# Minibinder swaps against bacterial FlgN

Target, FlgN: MEQFFVGFETLAKLYGSLAEANMFFYRNHEDVDNFRNLIEQRAMVIEDTEVIFSELKSKFFDKFGEENITHANLIDFIYAVVEKIPETADYAKQVTDSLRELVETNKLVEKKVGSFQEKLKTEVGKVRQTSKSLTGYRQLETYGSCFINKIK

Starting binder: MKTPEERAAERAERRRRERENGPPTAEDVEEDLREIRPDDGPPLTPEGAEEWREILAMLEAEERSEGEESDQ

Modelled complex:
């Protein structure tokens, strides 16, 4: 019983820390090093969540003997735990609240990275467009010459 | 990172909801789980992290290209 309460509380904290890492990246200046650091930090926390999740599945199997649980994804596992142990619902809600925040902040990171990628492409395009504009400016200069001496 | 004031406000809101509606039930959890899709957006698992690593690799390549043009 207590193992599931503590396990869910710990998962909620870890998923919350992923959401916080997302927001730290989102609020800072965009650069490749900051994104790399975010990915590396997230990988460490995700590995920790996998360890805790695996431990909880093992405990659930030991208590209830349902072999299918050993292969359940997190969502199905939470369903199973709350069904068998309704008292875990409060702690499970903490997990699902943190997961929702994580999904939302993941989308913010993707948007920021997408904008950053477009800025890099635009900088290359600005160099090419500047050269094209100088060519176009020469064309306009030629056209303007056709109106010589309308001012007398 | 959330501030202590933001965390305190979240705790207060949770307690208020519990007083008005009672503690979360299995049905409340199940509703949340239907809205959370593991495949929706970037990864929640090590296997799902590949998308962001691919984006990182593209950004690294694009930054290298921009640096080379600046040098010329």
């Amino acid at each position: 019983m207590e193992q599931f309460f503590v396990g869910f509380e710990t998962l909620a904290k870890l998923y919350g820390s992923l959401a916080e890492a997302n927001m730290f990246f989102y609020r800072n200046h965009e650069d490749v090093d900051n994104f790399r650091n975010l990915i590396e930090q997230r990988a460490m926390v995700i590995e920790d969540t996998e360890v805790i999740f695996s431990e909880l599945k093992s405990k659930f199997f030991d208590k209830f003997g349902e072999e299918n649980i050993t292969h359940a994804n997190l969502i199905d596992f939470i369903y199973a735990v709350v069904e068998k142990i309704p008292e875990t619902a409060d702690y499970a809600k903490q997990v699902t609240d943190s997961l929702r925040e994580l999904v939302e902040t993941n989308k913010l990171v993707e948007k920021k990275v997408g904008s950053f990628q477009e800025k890099l492409k635009t900088e290359v395009g600005k160099v090419r467009q500047t050269s094209k504009s100088l060519t176009g400016y020469r064309q306009l200069e030629t056209y303007g010459s056709c109106f010589i001496n309308k001012i007398k | 990172m959330k501030t202590p004031e933001e965390r305190a406000a979240e705790r207060a809101e949770r307690r208020r909801r519990e007083r008005e509606n009672g503690p979360p039930t299995a049905e409340d959890v199940e509703e949340d789980l239907r809205e959370i899709r593991p495949d929706d957006g970037p990864p929640l698992t090590p296997e799902g992290a590949e998308e962001w690593r691919e984006i990182l690799a593209m950004l690294e390549a694009e930054e290298r290209s921009e640096g080379e043009e600046s040098d010329q």

All structures and effects described here are computed predictions, not measurements.

## P24Y/L33N/P43Y

If you make P24Y/L33N/P43Y in the starting binder, predicted binding goes down, so the start remains the incumbent. Beforehand, binder Leu33 in helix 2 rests against target Ile75, Ile78, Tyr79 and Thr96. Of the binder's loop prolines, Pro24 touches target Asp90 and Lys93, and Pro43 makes a backbone hydrogen bond to target Arg42. The mutant cannot be placed reliably. Polar asparagine probably suits that greasy patch poorly, but the swaps cannot be separated.

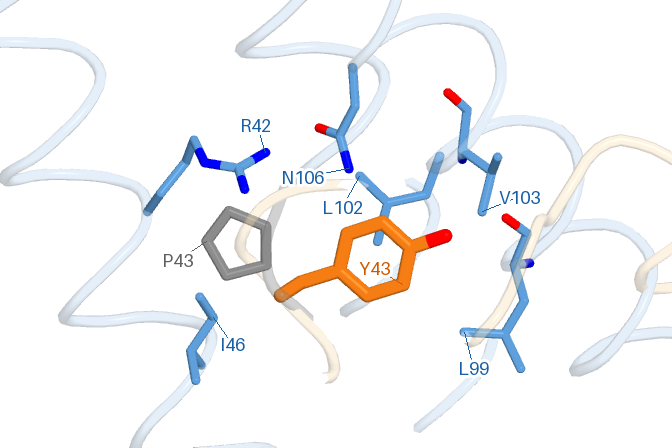
P43Y laid onto the earlier pose near target Arg42, Leu99 and Leu102, with the old side chain gray, the new one orange and target residues blue. Dashes in these pictures mark polar contacts in a single prediction; a bond that most other predictions lack is treated as absent in the text.

## E30I/W52V

For E30I/W52V, binding is expected to fall sharply. Binder Glu30 lies against target Tyr79. Binder Trp52, in helix 3, contacts target Phe35, Leu38, Ile39, Arg42, Asn106 and Val109 and hydrogen-bonds to Glu110. The mutant has no dependable pose. Valine can neither fill the tryptophan's space nor donate that bond, making it the likelier cause.

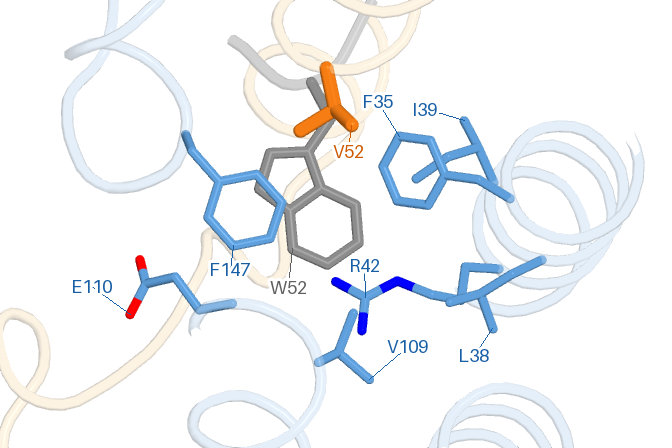
W52V among target Phe35, Leu38, Ile39, Arg42, Val109 and Glu110.

## D40G

The predicted consequence of D40G for complex formation is a large loss. Binder Asp40, in the loop between helices 2 and 3, only grazes target Val103 and Lys107, yet the mutant's placement becomes uncertain. Such faint contacts do not explain the result.

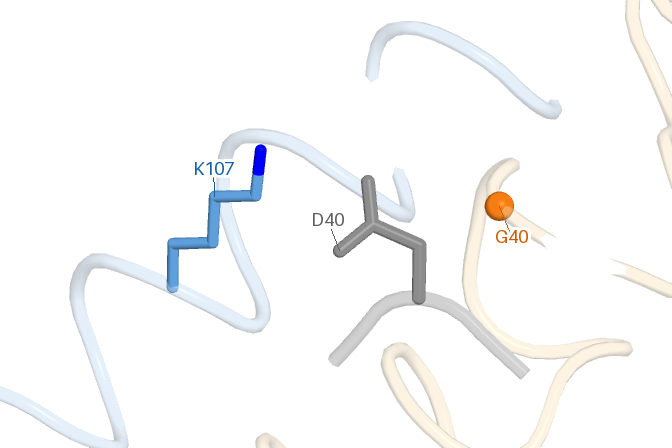
D40G laid onto the earlier pose near target Lys107.

## E18R/D32Y

When E18R/D32Y is introduced into the incumbent, modelled binding declines steeply. Binder Glu18, in helix 1, sits near the like-charged target Asp90. Binder Asp32, in helix 2, forms salt bridges with target Lys93 and Arg100 and a hydrogen bond to Thr96. No reliable pose emerges. Losing those bridges may outweigh any relief of repulsion at position 18.

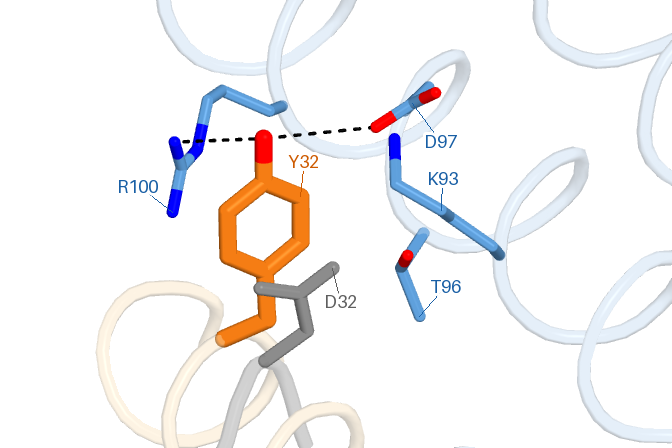
D32Y beside target Lys93, Thr96, Asp97 and Arg100.

## L44I/E66L

The predicted interaction between the target and the L44I/E66L mutant benefits, and this becomes the incumbent. In the binder's loop, Leu44 touches target Leu102, whereas Ile44 meets Tyr15. In helix 3, binder Glu66 sits near the negative target Glu123, while Leu66 nestles against Glu123 and Val124. Trading repulsion for nonpolar contact plausibly helps, though either swap could be responsible.

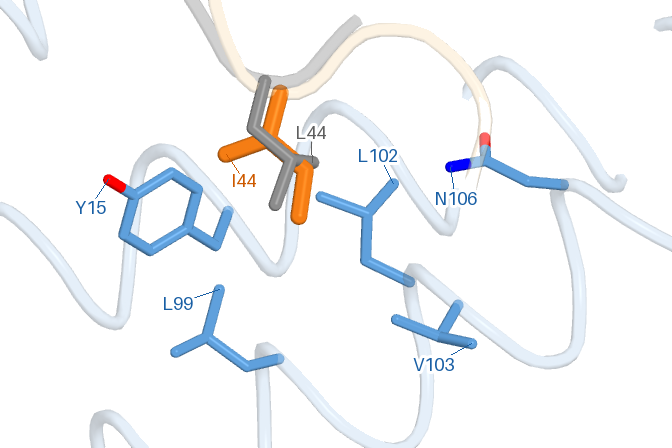
L44I near target Tyr15, Leu99 and Leu102.

## L33K/A49I/L59F

With L33K/A49I/L59F, predicted affinity drops heavily. Binder Leu33 occupies the patch around target Ile75 and Ile78. In helix 3, binder Ala49 brushes target Ile46, and binder Leu59 fits against target Phe35, Phe116 and Gln117. The mutant finds no convincing pose. Burying lysine's charge could be costly, and the larger helix 3 residues might crowd the interface.

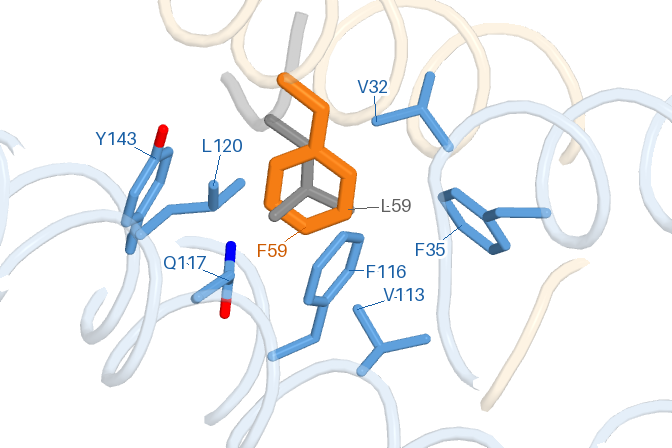
L59F beside target Phe35, Phe116, Gln117 and Leu120.

## R11F/D32Y/R53M

If you make R11F/D32Y/R53M, predicted binding goes far down. Binder Arg11, in helix 1, has no lasting target contact, and binder Arg53, in helix 3, just skims target Ile39 and Ala43. The mutant's pose is unresolved. Removal of binder Asp32's salt bridges is again a suspect, although D32Y is never tested alone.

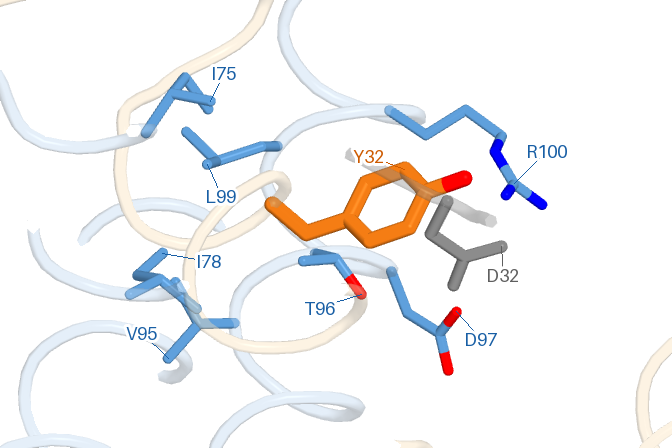
D32Y laid onto the earlier pose near target Thr96, Asp97 and Arg100.

## R34L/R53H/E69K

For R34L/R53H/E69K, binding is expected to fall. Binder position 34, in helix 2, hardly reaches target Tyr79 with either side chain, while binder His53 gains firmer contact with target Ile39. Near the end of helix 3, binder Lys69 keeps the glutamate's contact with target Val127 but brings positive charge close to Arg128. That repulsion may contribute, as may binder Pro43 slipping off target Arg42.

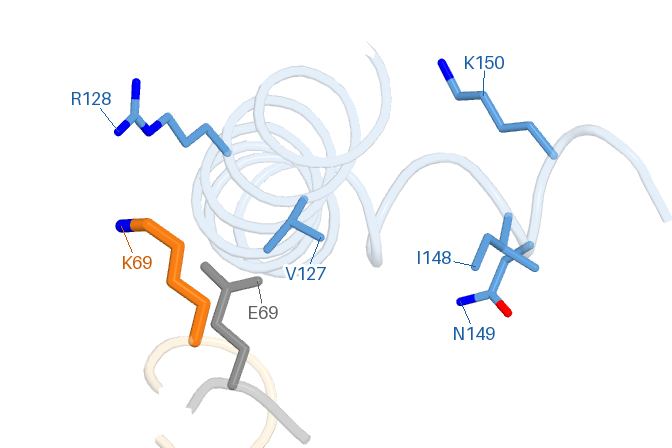
E69K beside target Val127 and Arg128.

## V29T/E30R/S70A

The computed effect of V29T/E30R/S70A on binding is a loss. In helix 2, binder Val29 contacts target Ala89, Ala92 and Lys93, but the more polar Thr29 meets Val82 instead. Binder Arg30, like the glutamate, touches and hydrogen-bonds to target Tyr79. Binder position 70 stays free of steady contacts. Binder Asp32 also loses its hydrogen bond to target Thr96, suggesting that helix 2 sits less well.

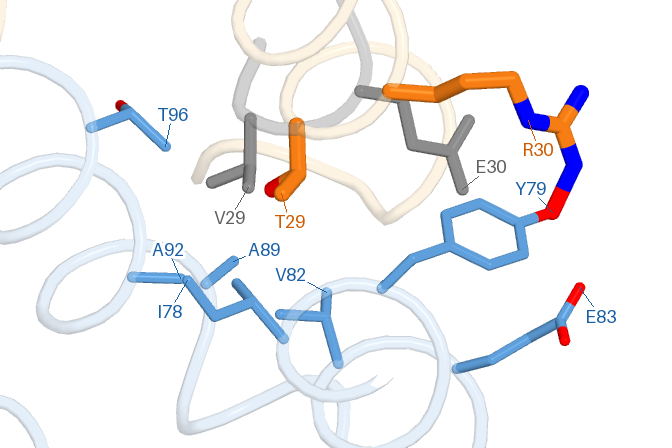
V29T/E30R near target Tyr79, Val82, Ala89 and Ala92.

## E30Y/R37L/P42S

When E30Y/R37L/P42S enters the incumbent, predicted binding improves, and all three swaps are kept. Binder Tyr30 gives up a backbone hydrogen bond to target Tyr79 but lies against both Tyr79 and Ile75. In the binder's loop, Leu37 reaches target Ile75 and Leu99, where arginine had no steady partner, and Ser42 drops the proline's contact with target Asn106. Binder Ala26 also settles onto target Tyr79 and Val82. Better coverage of this hydrophobic surface is a likely explanation.

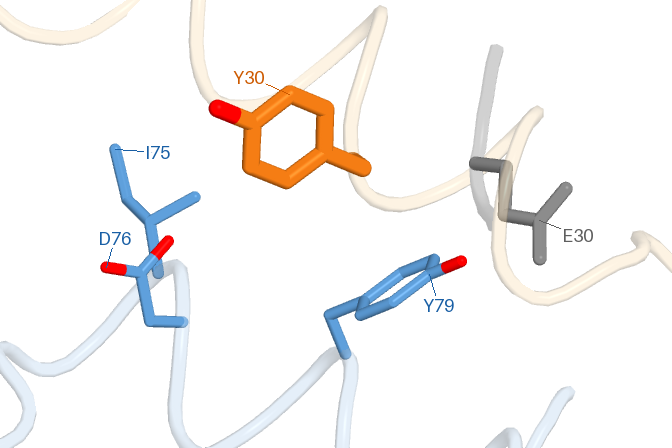
E30Y beside target Ile75, Asp76 and Tyr79.

## A26D/I44M

The modelled interaction between the target and the A26D/I44M mutant suffers badly. Binder Ala26, early in helix 2, sits against target Tyr79, Val82 and Glu83, whereas Asp26 only grazes Val82 and Ala89. Binder Met44 abandons the isoleucine's contacts with target Tyr15 and Leu74 and merely brushes Arg42 and Ile46. Both sites loosen, which apparently outweighs a new salt bridge from binder Arg34 to target Asp76.

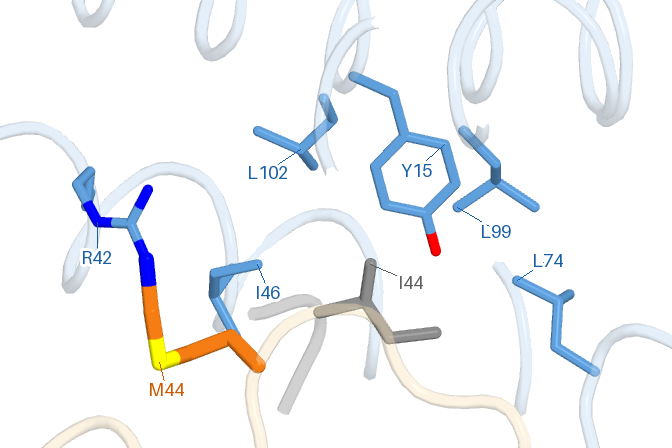
I44M near target Tyr15, Arg42, Ile46 and Leu74.

## P24I

With P24I, affinity is predicted to stay about the same, and the incumbent stands. In the binder's loop, Ile24 retains the proline's contact with target Ala89 and adds Lys93. An extra contact here evidently brings little.

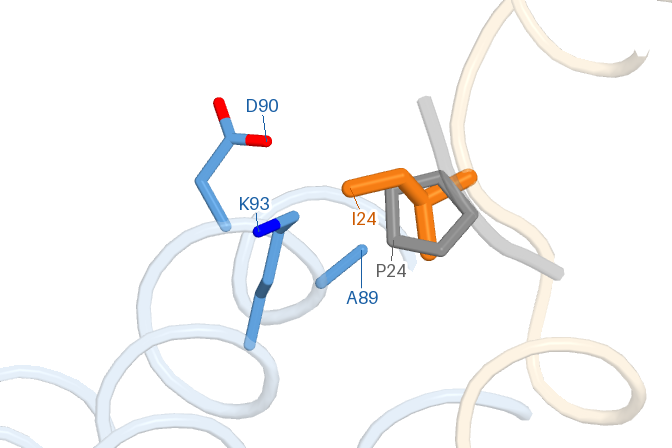
P24I beside target Ala89, Asp90 and Lys93.

## A26L/R34K/R53W

If you make A26L/R34K/R53W, predicted binding goes down sharply. In the incumbent, binder Ala26 fits against target Tyr79, Val82 and Glu83, binder Arg34 leans on target Ile75, and binder Arg53 on target Ile39. The mutant has no trustworthy pose. Together with the Asp26 mutant, this hints that position 26 needs to stay small, though tryptophan's bulk could also interfere.

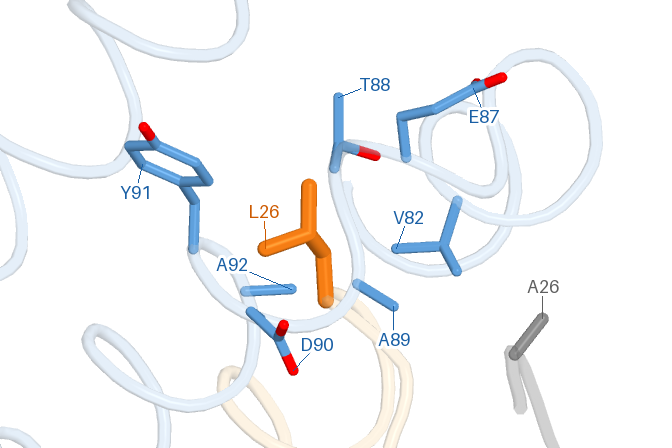
A26L laid onto the earlier pose near target Val82, Ala89 and Ala92.

## P23K

For P23K, binding is expected to rise, and the mutant becomes the incumbent. Neither proline nor lysine at this binder loop position holds a target contact. Elsewhere, binder Pro43 gains a backbone hydrogen bond to target Arg42 and contacts with Leu99 and Leu102, while binder Ile44 leaves target Leu74 and binder Pro46 leaves target Glu50. The effect seems indirect, perhaps because removing a rigid proline lets the binder reseat.

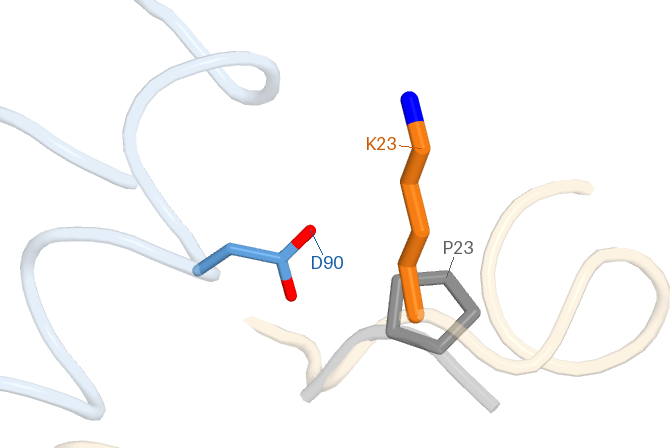
P23K near target Asp90.

## D40G/S65Y/S70A

The predicted consequence of D40G/S65Y/S70A for complex formation is a gain, and all three are carried forward. Binder Asp40 by now touches target Ile75; Gly40 instead forms backbone-to-backbone hydrogen bonds with Leu74 and Ile75. In helix 3, binder Tyr65 extends the serine's contact with target Val124 to Val127 and Arg128, while binder Ala70 loses a faint touch on target Val127. Binder Pro43 gives up its backbone bonds to target Arg42 and Asn106.

D40G alone fares much worse in the starting binder. The altered loop may now favor glycine's flexibility, or Tyr65 may compensate for it.

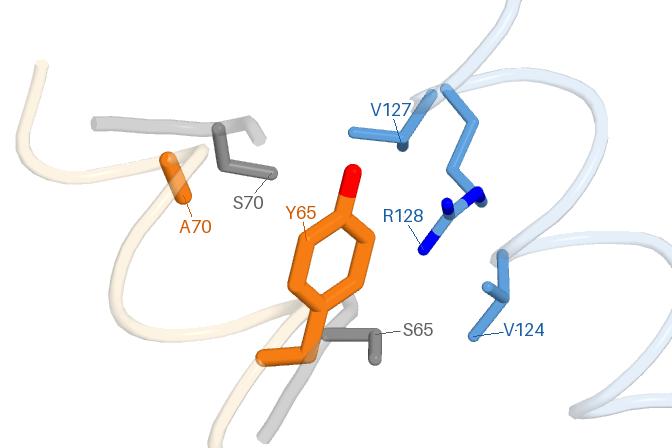
S65Y/S70A near target Val124, Val127 and Arg128.

## L33M/L37A

When L33M/L37A is introduced, modelled binding declines. Binder Met33 keeps the leucine's contacts with target Ile75, Ile78 and Thr96, but binder Ala37 scarcely reaches target Ile75, which Leu37 covers. That lost hydrophobic contact is the more visible cost, though methionine may also fit less well.

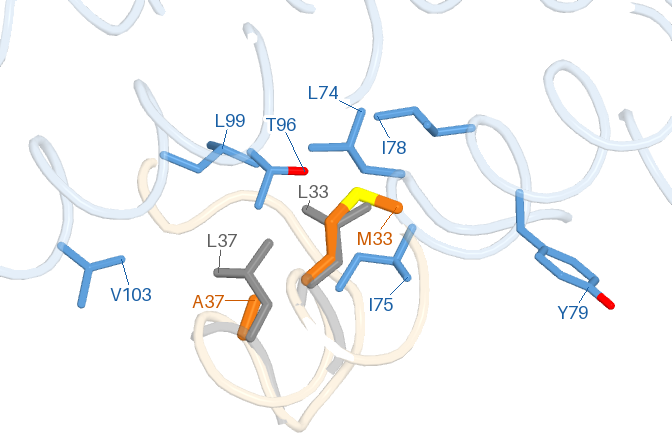
L33M/L37A near target Ile75, Ile78, Thr96 and Leu99.

## The resulting design

The best design carries P23K/E30Y/R37L/D40G/P42S/L44I/S65Y/E66L/S70A. It is predicted to bind far better than the start, with a confidently modelled interface.

Final binder: MKTPEERAAERAERRRRERENGKPTAEDVYEDLREILPDGGSPITPEGAEEWREILAMLEAEERYLGEEADQ

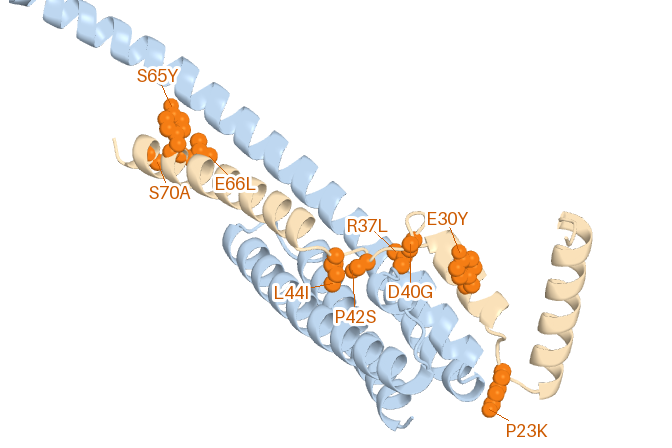
The final complex, with the target pale blue, the binder pale orange and side chains that differ from the start as orange spheres.

## What FlgN wants from a binder

The predictions favor hydrophobic coverage from the binder's helix 2, the following loop and helix 3. Around target Ile75, Ile78, Tyr79 and Val82, they favor a small binder residue at 26, an aromatic at 30 and leucines at 33 and 37. In the loop, binder Pro43 covers target Leu99 and Leu102, and branched Ile44 fits against target Tyr15 and Leu18. Binder Gly40 offers backbone bonding but appears to depend on context.

Along helix 3, the favored arrangement has the large Trp52, with Leu56 and Leu59, around target Phe35, and binder Glu60 paired with target Arg36. Binder Tyr65 and Leu66 supply broad, largely nonpolar surfaces to target Val124 and Val127.

The predictions disfavor mutants that shrink binder Trp52 or Leu37, make position 29 or 33 polar, enlarge Ala26, replace Asp32 with tyrosine or put lysine near target Arg128. Each of these warnings rests on combined swaps, so none is isolated.